Side-chain replacements in a minibinder against a bacterial sigma subunit

The target was a bacterial DNA-directed RNA polymerase specialized sigma subunit.

Target sequence: MKVETIVQKLKNGDIQALRLIYELFYKQAFKAAFFITNDAGLAEDAVHEVFLKLLDKADQIEDPSKLEAWLCRTASNTARDIMRHRYRSALFAEARNVYSNNQRISPEATLLINEEKQIVKQYIERLQPEHKIVIYLKYYKDLPVDEISKILGIPVGTVKSRLIRARVELRKIMDPENYLNRHNISSLADRKGVK

Starting binder sequence: SEEERRRRIEEFRRSLEVFLEVVGGPSPSAEEVEREYERIRAAAEQYIDPEILRLLKAALRQSPPDDQAFDWLLKVLSQLE

Here is the predicted structure of the unmutated complex.
């Protein structure tokens, strides 16, 4: 099947087209992200985020023949954003006491307001990549499990078990007191981070 | 007004409790579940209030991850995005 046909099917709401794009281009997008992250997990995160962006922006693809280049460029850009956010998060956690007393650097107040408006999306962003994609397809795209199975090329039972595990992980992220209580963590635990 | 806001939040809390009882009850009809789901979803959309969102998140945290209540609550929260 030609790439132009696949992109047109995706624009028409045919979610099966996403599976074909994933099969065709995952490896190249992964390589593009990995050159930047030098970490397979972060590269996989970047690639899955790229495919989520593709779902949101399919109507904006003007030239389907350039889809692979777009995916690879977007994967590289997403990987760079992940690396910048990770660096900023580490620096922000260490400098928190110093910058928290300065109103010019009170991004925490802005983040709390945005978190309330982002409802559960911010917690979903923290999920493992294979859990994040099944949550997105199930709840944001409202797809039944058998359609998710076809898109991802995995058995229905695997989709069901991943959804349960994703919900467990999500609940743990939403309950930071349970995380702290279970670990009983000293001051060094401040550098452990969220999973 | 603040009084009306508190009344709406209390009314939503009660509606949420009814929804959770319906979903967690023995063999609720699909029509009954859908009616209660649409009621809490519409209320949350109309009055996107931090306390209502906090109530929904608290209910989600209290629900077992493999429970129908968790599934419906997550659907409500994701649809508000």
């Amino acid at each position: 099947m030609k790439v132009e046909t696949i992109v047109q099917k995706l624009k028409n709401g045919d979610i099966q087209a996403l599976r074909l794009i994933y099969e065709l281009f995952y490896k190249q997008a992964f390589k593009a992200a990995f050159f930047i992250t030098n970490d397979a997990g972060l590269a996989e995160d970047a690639v899955h985020e790229v495919f989520l962006k593709l779902l949101d922006k399919a109507d904006q693809i003007e030239d389907p023949s350039k889809l692979e280049a777009w995916l690879c460029r977007t994967a590289s850009n997403t990987a760079r954003d992940i690396m910048r956010h990770r660096y900023r998060s580490a620096l922000f956690a260490e400098a928190r006491n110093v910058y928290s007393n300065n109103q010019r650097i009170s991004p925490e107040a802005t983040l709390l307001i945005n978190e309330e408006k982002q409802i559960v999306k911010q917690y979903i962003e923290r999920l493992q990549p294979e859990h994040k994609i099944v949550i997105y397809l199930k709840y944001y795209k409202d797809l039944p499990v058998d359609e998710i199975s076809k898109i991802l090329g995995i058995p229905v039972g695997t989709v069901k078990s991943r959804l349960i595990r994703a919900r467990v992980e999500l609940r743990k992220i939403m309950d930071p007191e349970n995380y702290l209580n279970r670990h009983n963590i000293s001051s060094l635990a401040d550098r452990k981070g969220v999973k | 007004s603040e009084e009306e806001r508190r009344r709406r939040i209390e009314e939503f809390r009660r509606s949420l409790e009814v929804f959770l009882e319906v979903v967690g009850g023995p063999s609720p009809s699909a029509e009954e579940v859908e009616r209660e789901y649409e009621r809490i979803r519409a209320a949350a959309e109309q009055y996107i209030d931090p306390e209502i969102l906090r109530l929904l998140k608290a209910a989600l945290r209290q629900s077992p991850p493999d429970d129908q209540a968790f599934d419906w609550l997550l659907k409500v929260l994701s649809q508000l995005e």

All structures and binding changes described here came from computational predictions, and none was measured.

The first trial, Lys57Arg, gave a better predicted binder than the starting design. In the binder's third helix, Lys57 had formed a salt bridge with target Glu116 and rested against Ile119. Arginine preserved both interactions and also reached target Val120, so its longer, broader side chain may have covered the surface better while supplying the same charge. This variant became the parent sequence, the basis for further replacements.

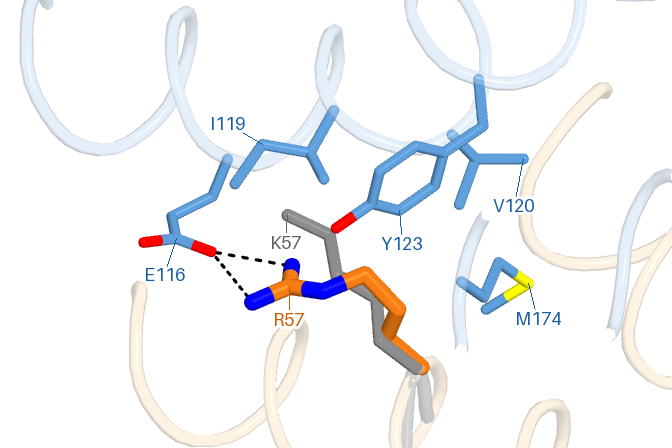
Lys57Arg near target Glu116, Ile119 and Val120, with the old binder laid onto the new pose, the old side chain gray, the new one orange and target residues blue. Dashes in these pictures mark polar contacts in a single prediction; some don't hold up in repeat predictions, and the text doesn't count them.

With Glu81Ile, the complex was predicted to be tighter than with the parent sequence. The binder's terminal glutamate had paired with target Lys121 and touched Tyr140, whereas isoleucine lay against Lys117, Val120 and Lys121. Lysine has a long hydrocarbon stem, and nonpolar packing here may have been worth more than the salt bridge. The binder also shifted, bringing its Pro50 onto target Leu112 and its Leu53 onto Ile113, while its Arg57 left Val120 and its Ser78 lost a hydrogen bond to the Tyr139 backbone. The replacement was kept.

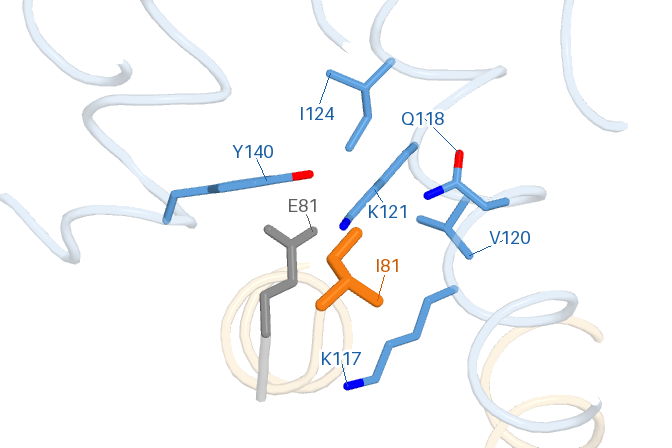
Glu81Ile with target Lys117, Val120, Lys121 and Tyr140.

Predicted binding after Arg57Leu was greatly reduced. The variant could not be placed reliably on the target, so its contacts were unknown. Leucine could in principle have packed against target Ile119, but it could not form the salt bridge to Glu116 that lysine and arginine had shared, which suggested that the charge mattered. Arg57 stayed.

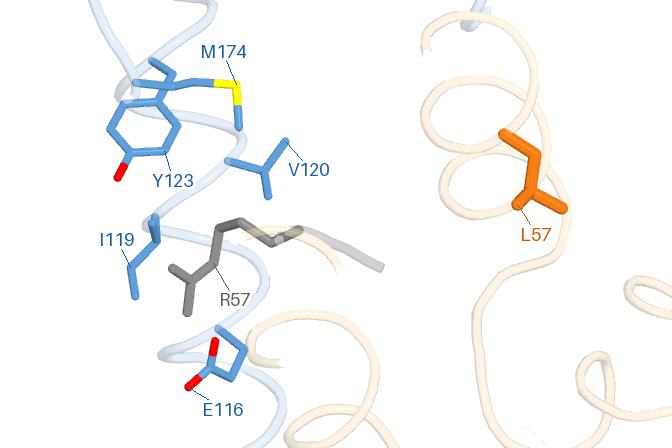
Arg57Leu laid onto the earlier pose, beside target Glu116, Ile119 and Val120.

When Ser63Trp was modeled, the complex was strongly destabilized. Ser63, in the loop between the binder's third and fourth helices, had hydrogen-bonded through its backbone to target Arg171. No dependable arrangement emerged for the variant. Tryptophan has the same backbone groups, so its bulk may have kept the loop from settling against the target. Serine was retained.

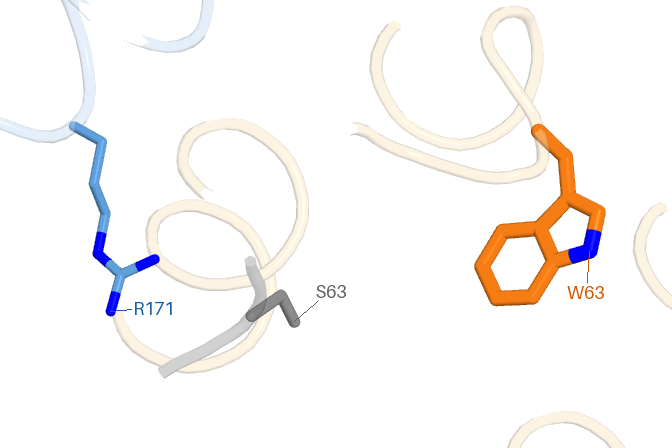
Ser63Trp superposed on the earlier pose, next to target Arg171.

When Ile48Pro/Ile81Leu was introduced into the parent sequence, predicted binding improved. In the loop before the binder's third helix, Ile48 had touched target Ile113, and proline met Ile105 instead. Leu81 kept the contacts with target Lys117, Val120 and Lys121 and added Tyr140. The binder moved, and its Arg61 gained a salt bridge to target Asp175. Proline may have stiffened the loop, and leucine may have fitted its patch better, but neither was tested alone. Both were carried forward.

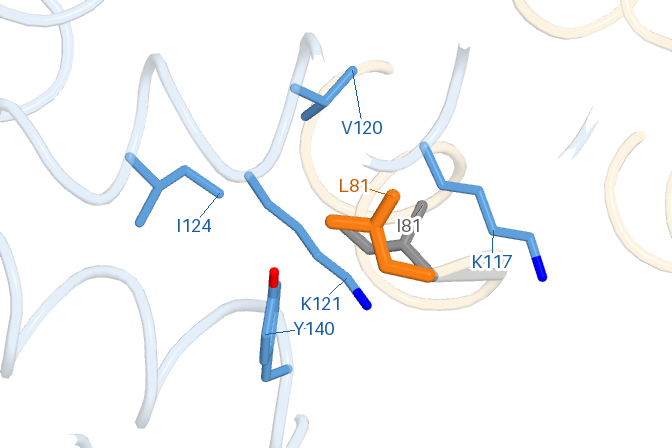
Ile81Leu among target Lys117, Val120, Lys121 and Tyr140.

Compared with the parent sequence, the binder carrying Leu53Phe showed essentially no change in predicted affinity. Leu53, in the third helix, had leaned on target Ile113 and Glu116. Phenylalanine did likewise and extended to Lys117. The site apparently had room for a larger hydrophobic group without rewarding it, and leucine remained.

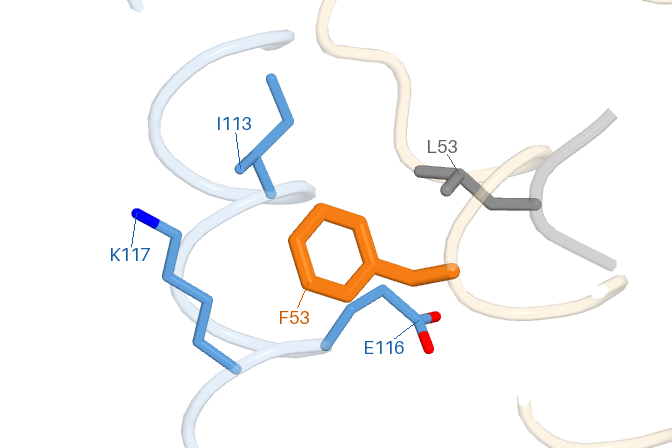
Leu53Phe with target Ile113, Glu116 and Lys117.

The Leu53Arg/Phe70Tyr variant was predicted to be a far worse binder than the parent sequence. It had no trustworthy placement from which to read contacts. Arginine put a charge where binder Leu53 had met target Ile113, and tyrosine added a hydroxyl to a fourth-helix ring that had lain against target Arg167 and Arg171. Either could have made burial more costly, and their effects could not be separated. Neither was kept.

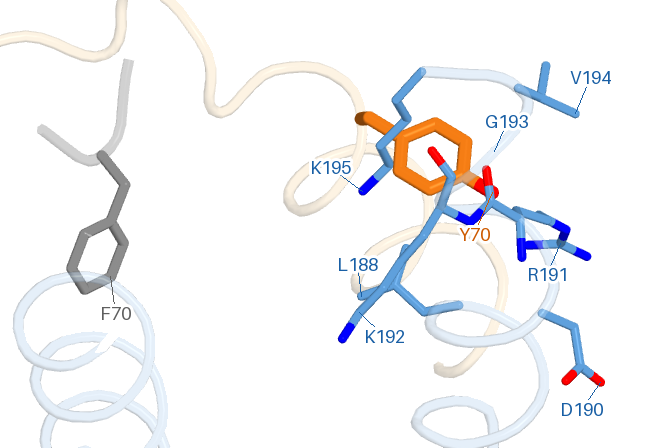
Phe70Tyr laid onto the earlier pose, with target Leu188 and Asp190 through Lys195.

The complex bearing Ser78Tyr was expected to be about as tight as that of the parent sequence. Serine, in the binder's fourth helix, had contacted target Tyr139 and Tyr140. The new ring additionally reached Leu91, Ile124, Ile135 and Tyr136, and binder Lys75 settled against target Asp142. The contacts did not explain why this wider footprint brought no benefit. Ser78 stayed.

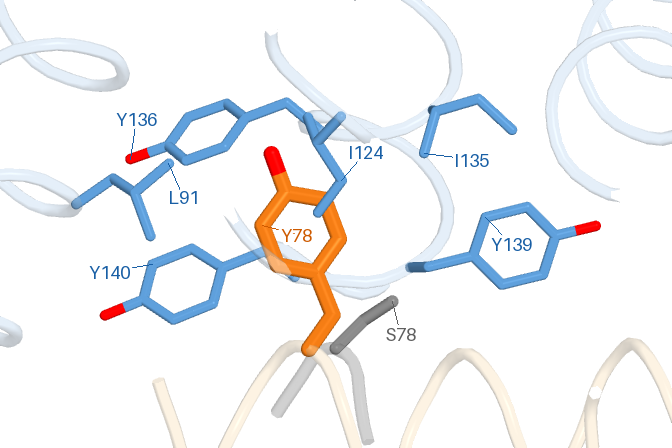
Ser78Tyr among target Leu91, Ile124, Ile135, Tyr136, Tyr139 and Tyr140.

After Lys75Arg, computed binding was about the same. This fourth-helix lysine had rested on target Tyr139 and formed a salt bridge with Asp142. Arginine made neither contact and sat near the like charge of target Lys138. That looked unfavorable, so the original salt bridge perhaps contributed little, as is common for pairs exposed to water. The replacement was not adopted.

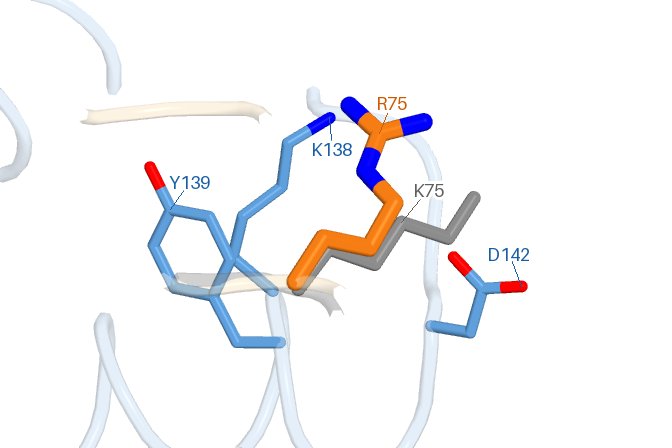
Lys75Arg near target Lys138, Tyr139 and Asp142.

Modeling Gln79Leu destabilized the complex. Near the end of the binder's fourth helix, glutamine had hydrogen-bonded to the backbone of target Tyr139 and Tyr140. Leucine, whose side chain cannot form such bonds, found no lasting contact in exchange. That probably accounted for the loss, and glutamine was retained.

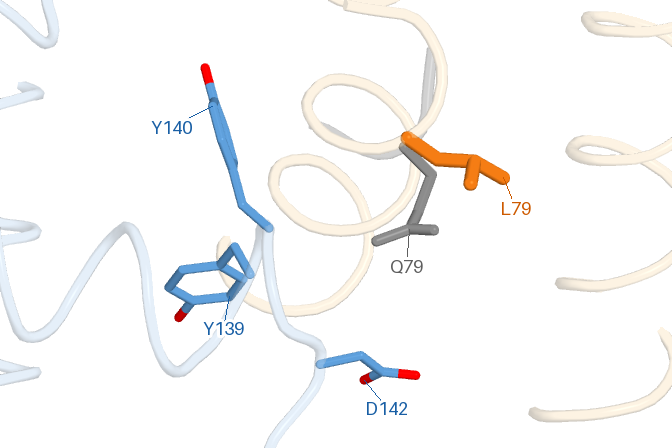
Gln79Leu with target Tyr139, Tyr140 and Asp142.

Introducing Pro65Leu into the parent sequence sharply weakened predicted binding. In the loop before the fourth helix, proline had nestled against target Arg167, Val168 and Arg171, with a backbone hydrogen bond to Arg167. Leucine made only a backbone hydrogen bond to Arg171. The binder shifted, and although its Ala44 and Pro48 picked up target Tyr99, its Arg61 lost the bonds to Arg171 and Asp175 and its Leu81 left Lys121. The compact, rigid proline probably helped set the position of the whole binder, and it was kept.

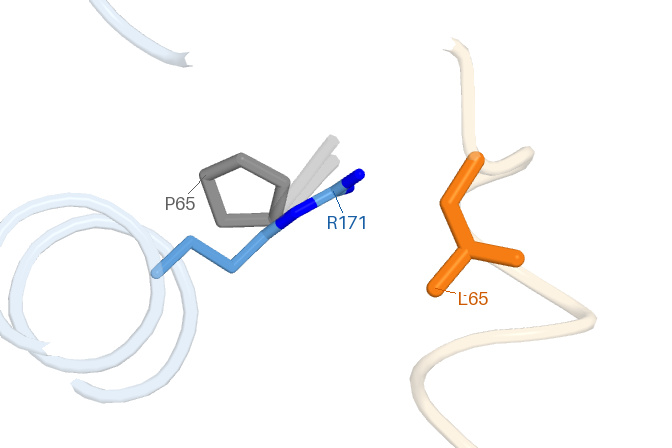
Pro65Leu beside target Arg171, with the old binder laid onto the new pose.

Relative to the parent sequence, the Leu53Ala binder showed a large loss of predicted affinity. No convincing bound structure emerged, but a methyl group would hardly replace leucine's packing against target Ile113 and Glu116. Together with the tolerance of phenylalanine, this suggested that the position needed substantial hydrophobic bulk. Leu53 remained.

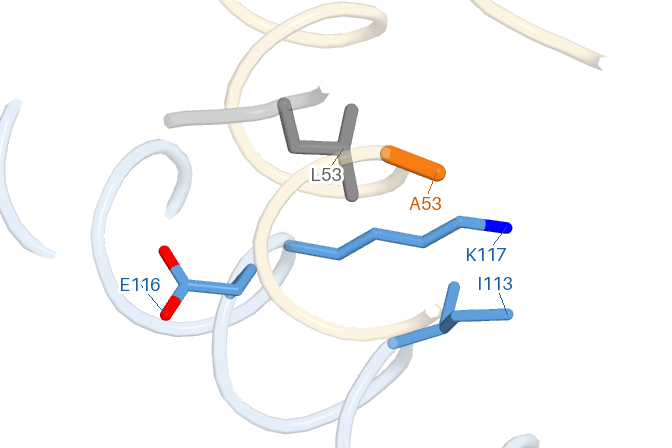
Leu53Ala superposed on the earlier pose, near target Ile113, Glu116 and Lys117.

The next trial, Arg57His/Phe70Asp, gave a much poorer predicted binder than the parent sequence. Its position on the target was uncertain. Histidine, shorter and mostly neutral, was unlikely to sustain the salt bridge to target Glu116. Aspartate might seem a natural partner for target Arg167 and Arg171, but it removed the ring that had packed against them. Either replacement could have been responsible, and both were discarded.

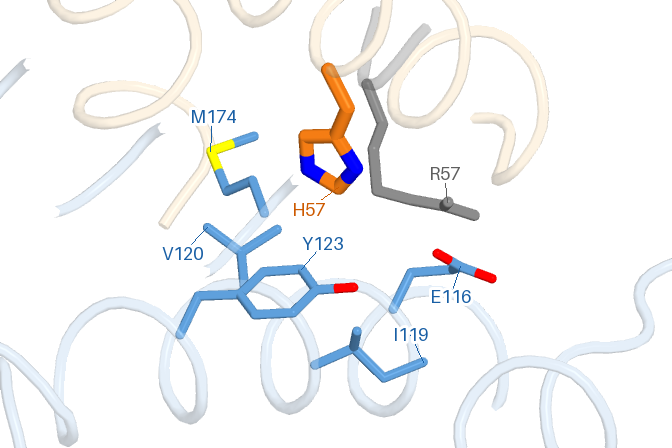
Arg57His with target Glu116, Ile119 and Val120.

With Tyr47His, the modeled complex was about as tight as with the parent sequence. This binder loop tyrosine had only grazed target Gln103, and histidine made no persistent contact. There was apparently little to lose at this edge of the interface, and the parent sequence stood.

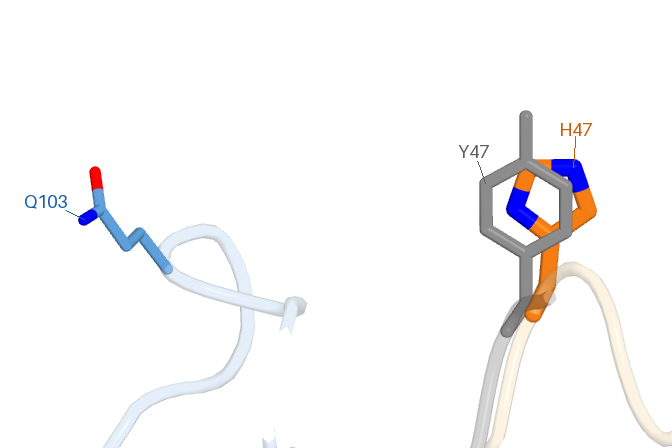
Tyr47His beside target Gln103.

Predicted binding after Gln46Val was essentially unchanged. In the binder's second helix, glutamine had brushed target Gln103, while valine met target Tyr87 in a shifted pose. One peripheral contact seemed about as useful as the other, and valine was not carried forward.

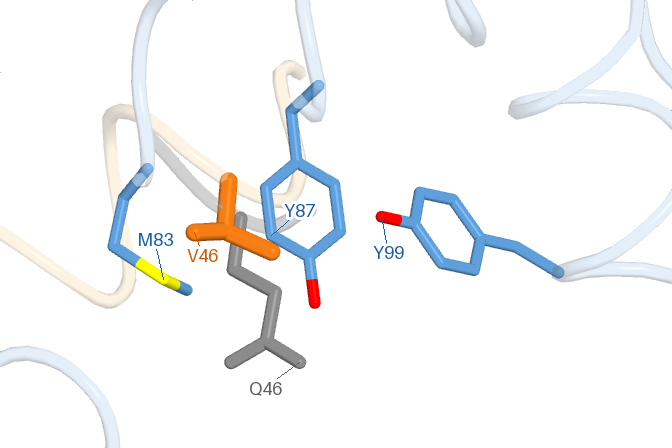
Gln46Val near target Met83, Tyr87 and Tyr99, with the old binder laid onto the new pose.

When Asp66Glu was modeled, the stability of the complex was largely unaffected. The aspartate, in the loop before the binder's fourth helix, had made glancing contact with target Arg167 and Leu188, and glutamate merely skimmed Arg167. Binder Arg61 also lost its salt bridge to target Asp175, which suggested that this pair was dispensable. Asp66 stayed.

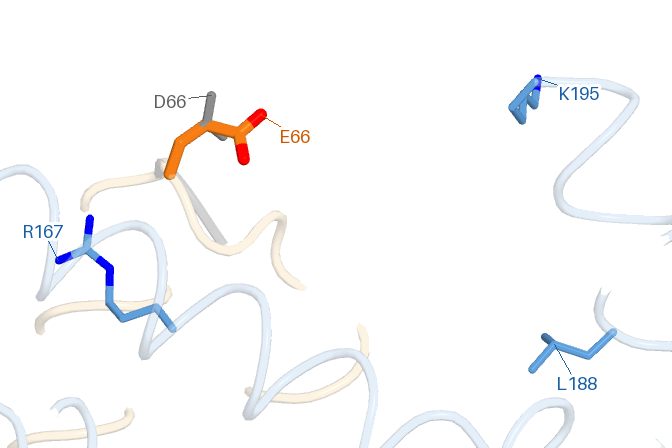
Asp66Glu with target Arg167, Leu188 and Lys195.

When Arg54Glu/Asp71Glu was introduced into the parent sequence, predicted binding weakened. In the third helix, Arg54 had formed a salt bridge with target Glu116, and its replacement set acid beside acid. In the fourth helix, Glu71 preserved the aspartate's hydrogen bond to target Tyr139 and salt bridge to Arg167, while binder Phe70 and Leu74 gained contacts with target Leu170 and Ile135, respectively. The charge reversal was the likelier cause, although no variant isolated it. Neither replacement was kept.

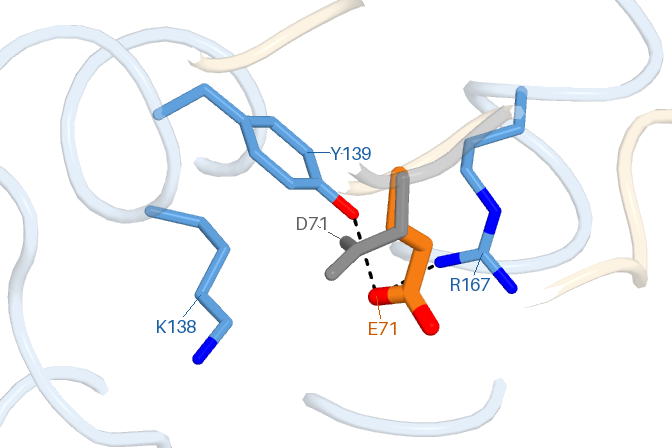
Asp71Glu near target Lys138, Tyr139 and Arg167.

Compared with the parent sequence, the binder carrying Leu80Trp showed a steep drop in predicted affinity. At the end of the fourth helix, tryptophan kept leucine's backbone hydrogen bond to target Lys117 and added packing against that residue, while binder Gln79 lost its hydrogen bond to the target Tyr140 backbone. The large ring may have disturbed the seating of the helix, but these small changes did not fully explain so large a loss. Leucine was retained.

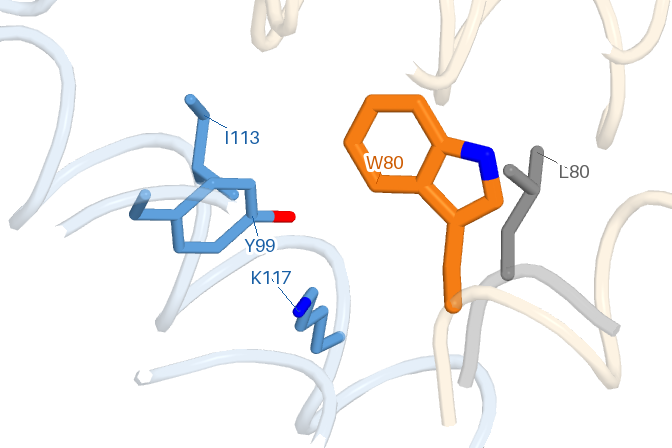
Leu80Trp with target Tyr99, Ile113 and Lys117.

The best design overall was the Ile48Pro/Lys57Arg/Glu81Leu variant from the fifth trial. It was predicted to bind far better than the starting design, and its interface was modeled with confidence.

Final binder sequence: SEEERRRRIEEFRRSLEVFLEVVGGPSPSAEEVEREYERIRAAAEQYPDPEILRLLRAALRQSPPDDQAFDWLLKVLSQLL

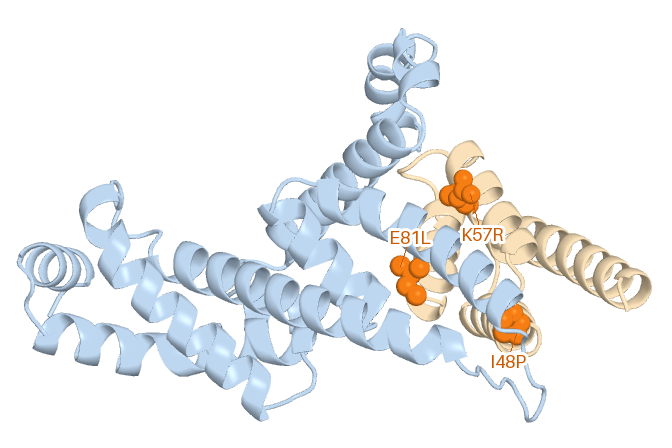
The whole final complex, with the target pale blue, the binder pale orange and the side chains that differ from the start as orange spheres.

Taken together, the predictions favored a binder that engaged this target through its third and fourth helices and the loop between them. On the third helix, they favored positive charge facing target Glu116, with arginine preferred at binder position 57 and probably useful at 54, and a sizeable hydrophobic residue, leucine or phenylalanine, at 53 against target Ile113. In the loop, they favored a small Ser63 and a rigid Pro65 beside target Arg167 and Arg171. Binder Phe70 lay against the same arginines, although it was only ever replaced together with another residue. Toward the binder's end, they favored a hydrogen-bonding Gln79 at the backbone of target Tyr139 and Tyr140, and an aliphatic residue at 81 against target Val120 and its neighboring lysines.

The predictions argued against removing the positive charge near target Glu116, shrinking binder residue 53, making 79 nonpolar, or putting bulkier side chains at 63, 65 or 80. They were indifferent to the replacements tried at binder positions 46, 47, 66, 75 and 78, so added contacts alone were no assurance of tighter predicted binding.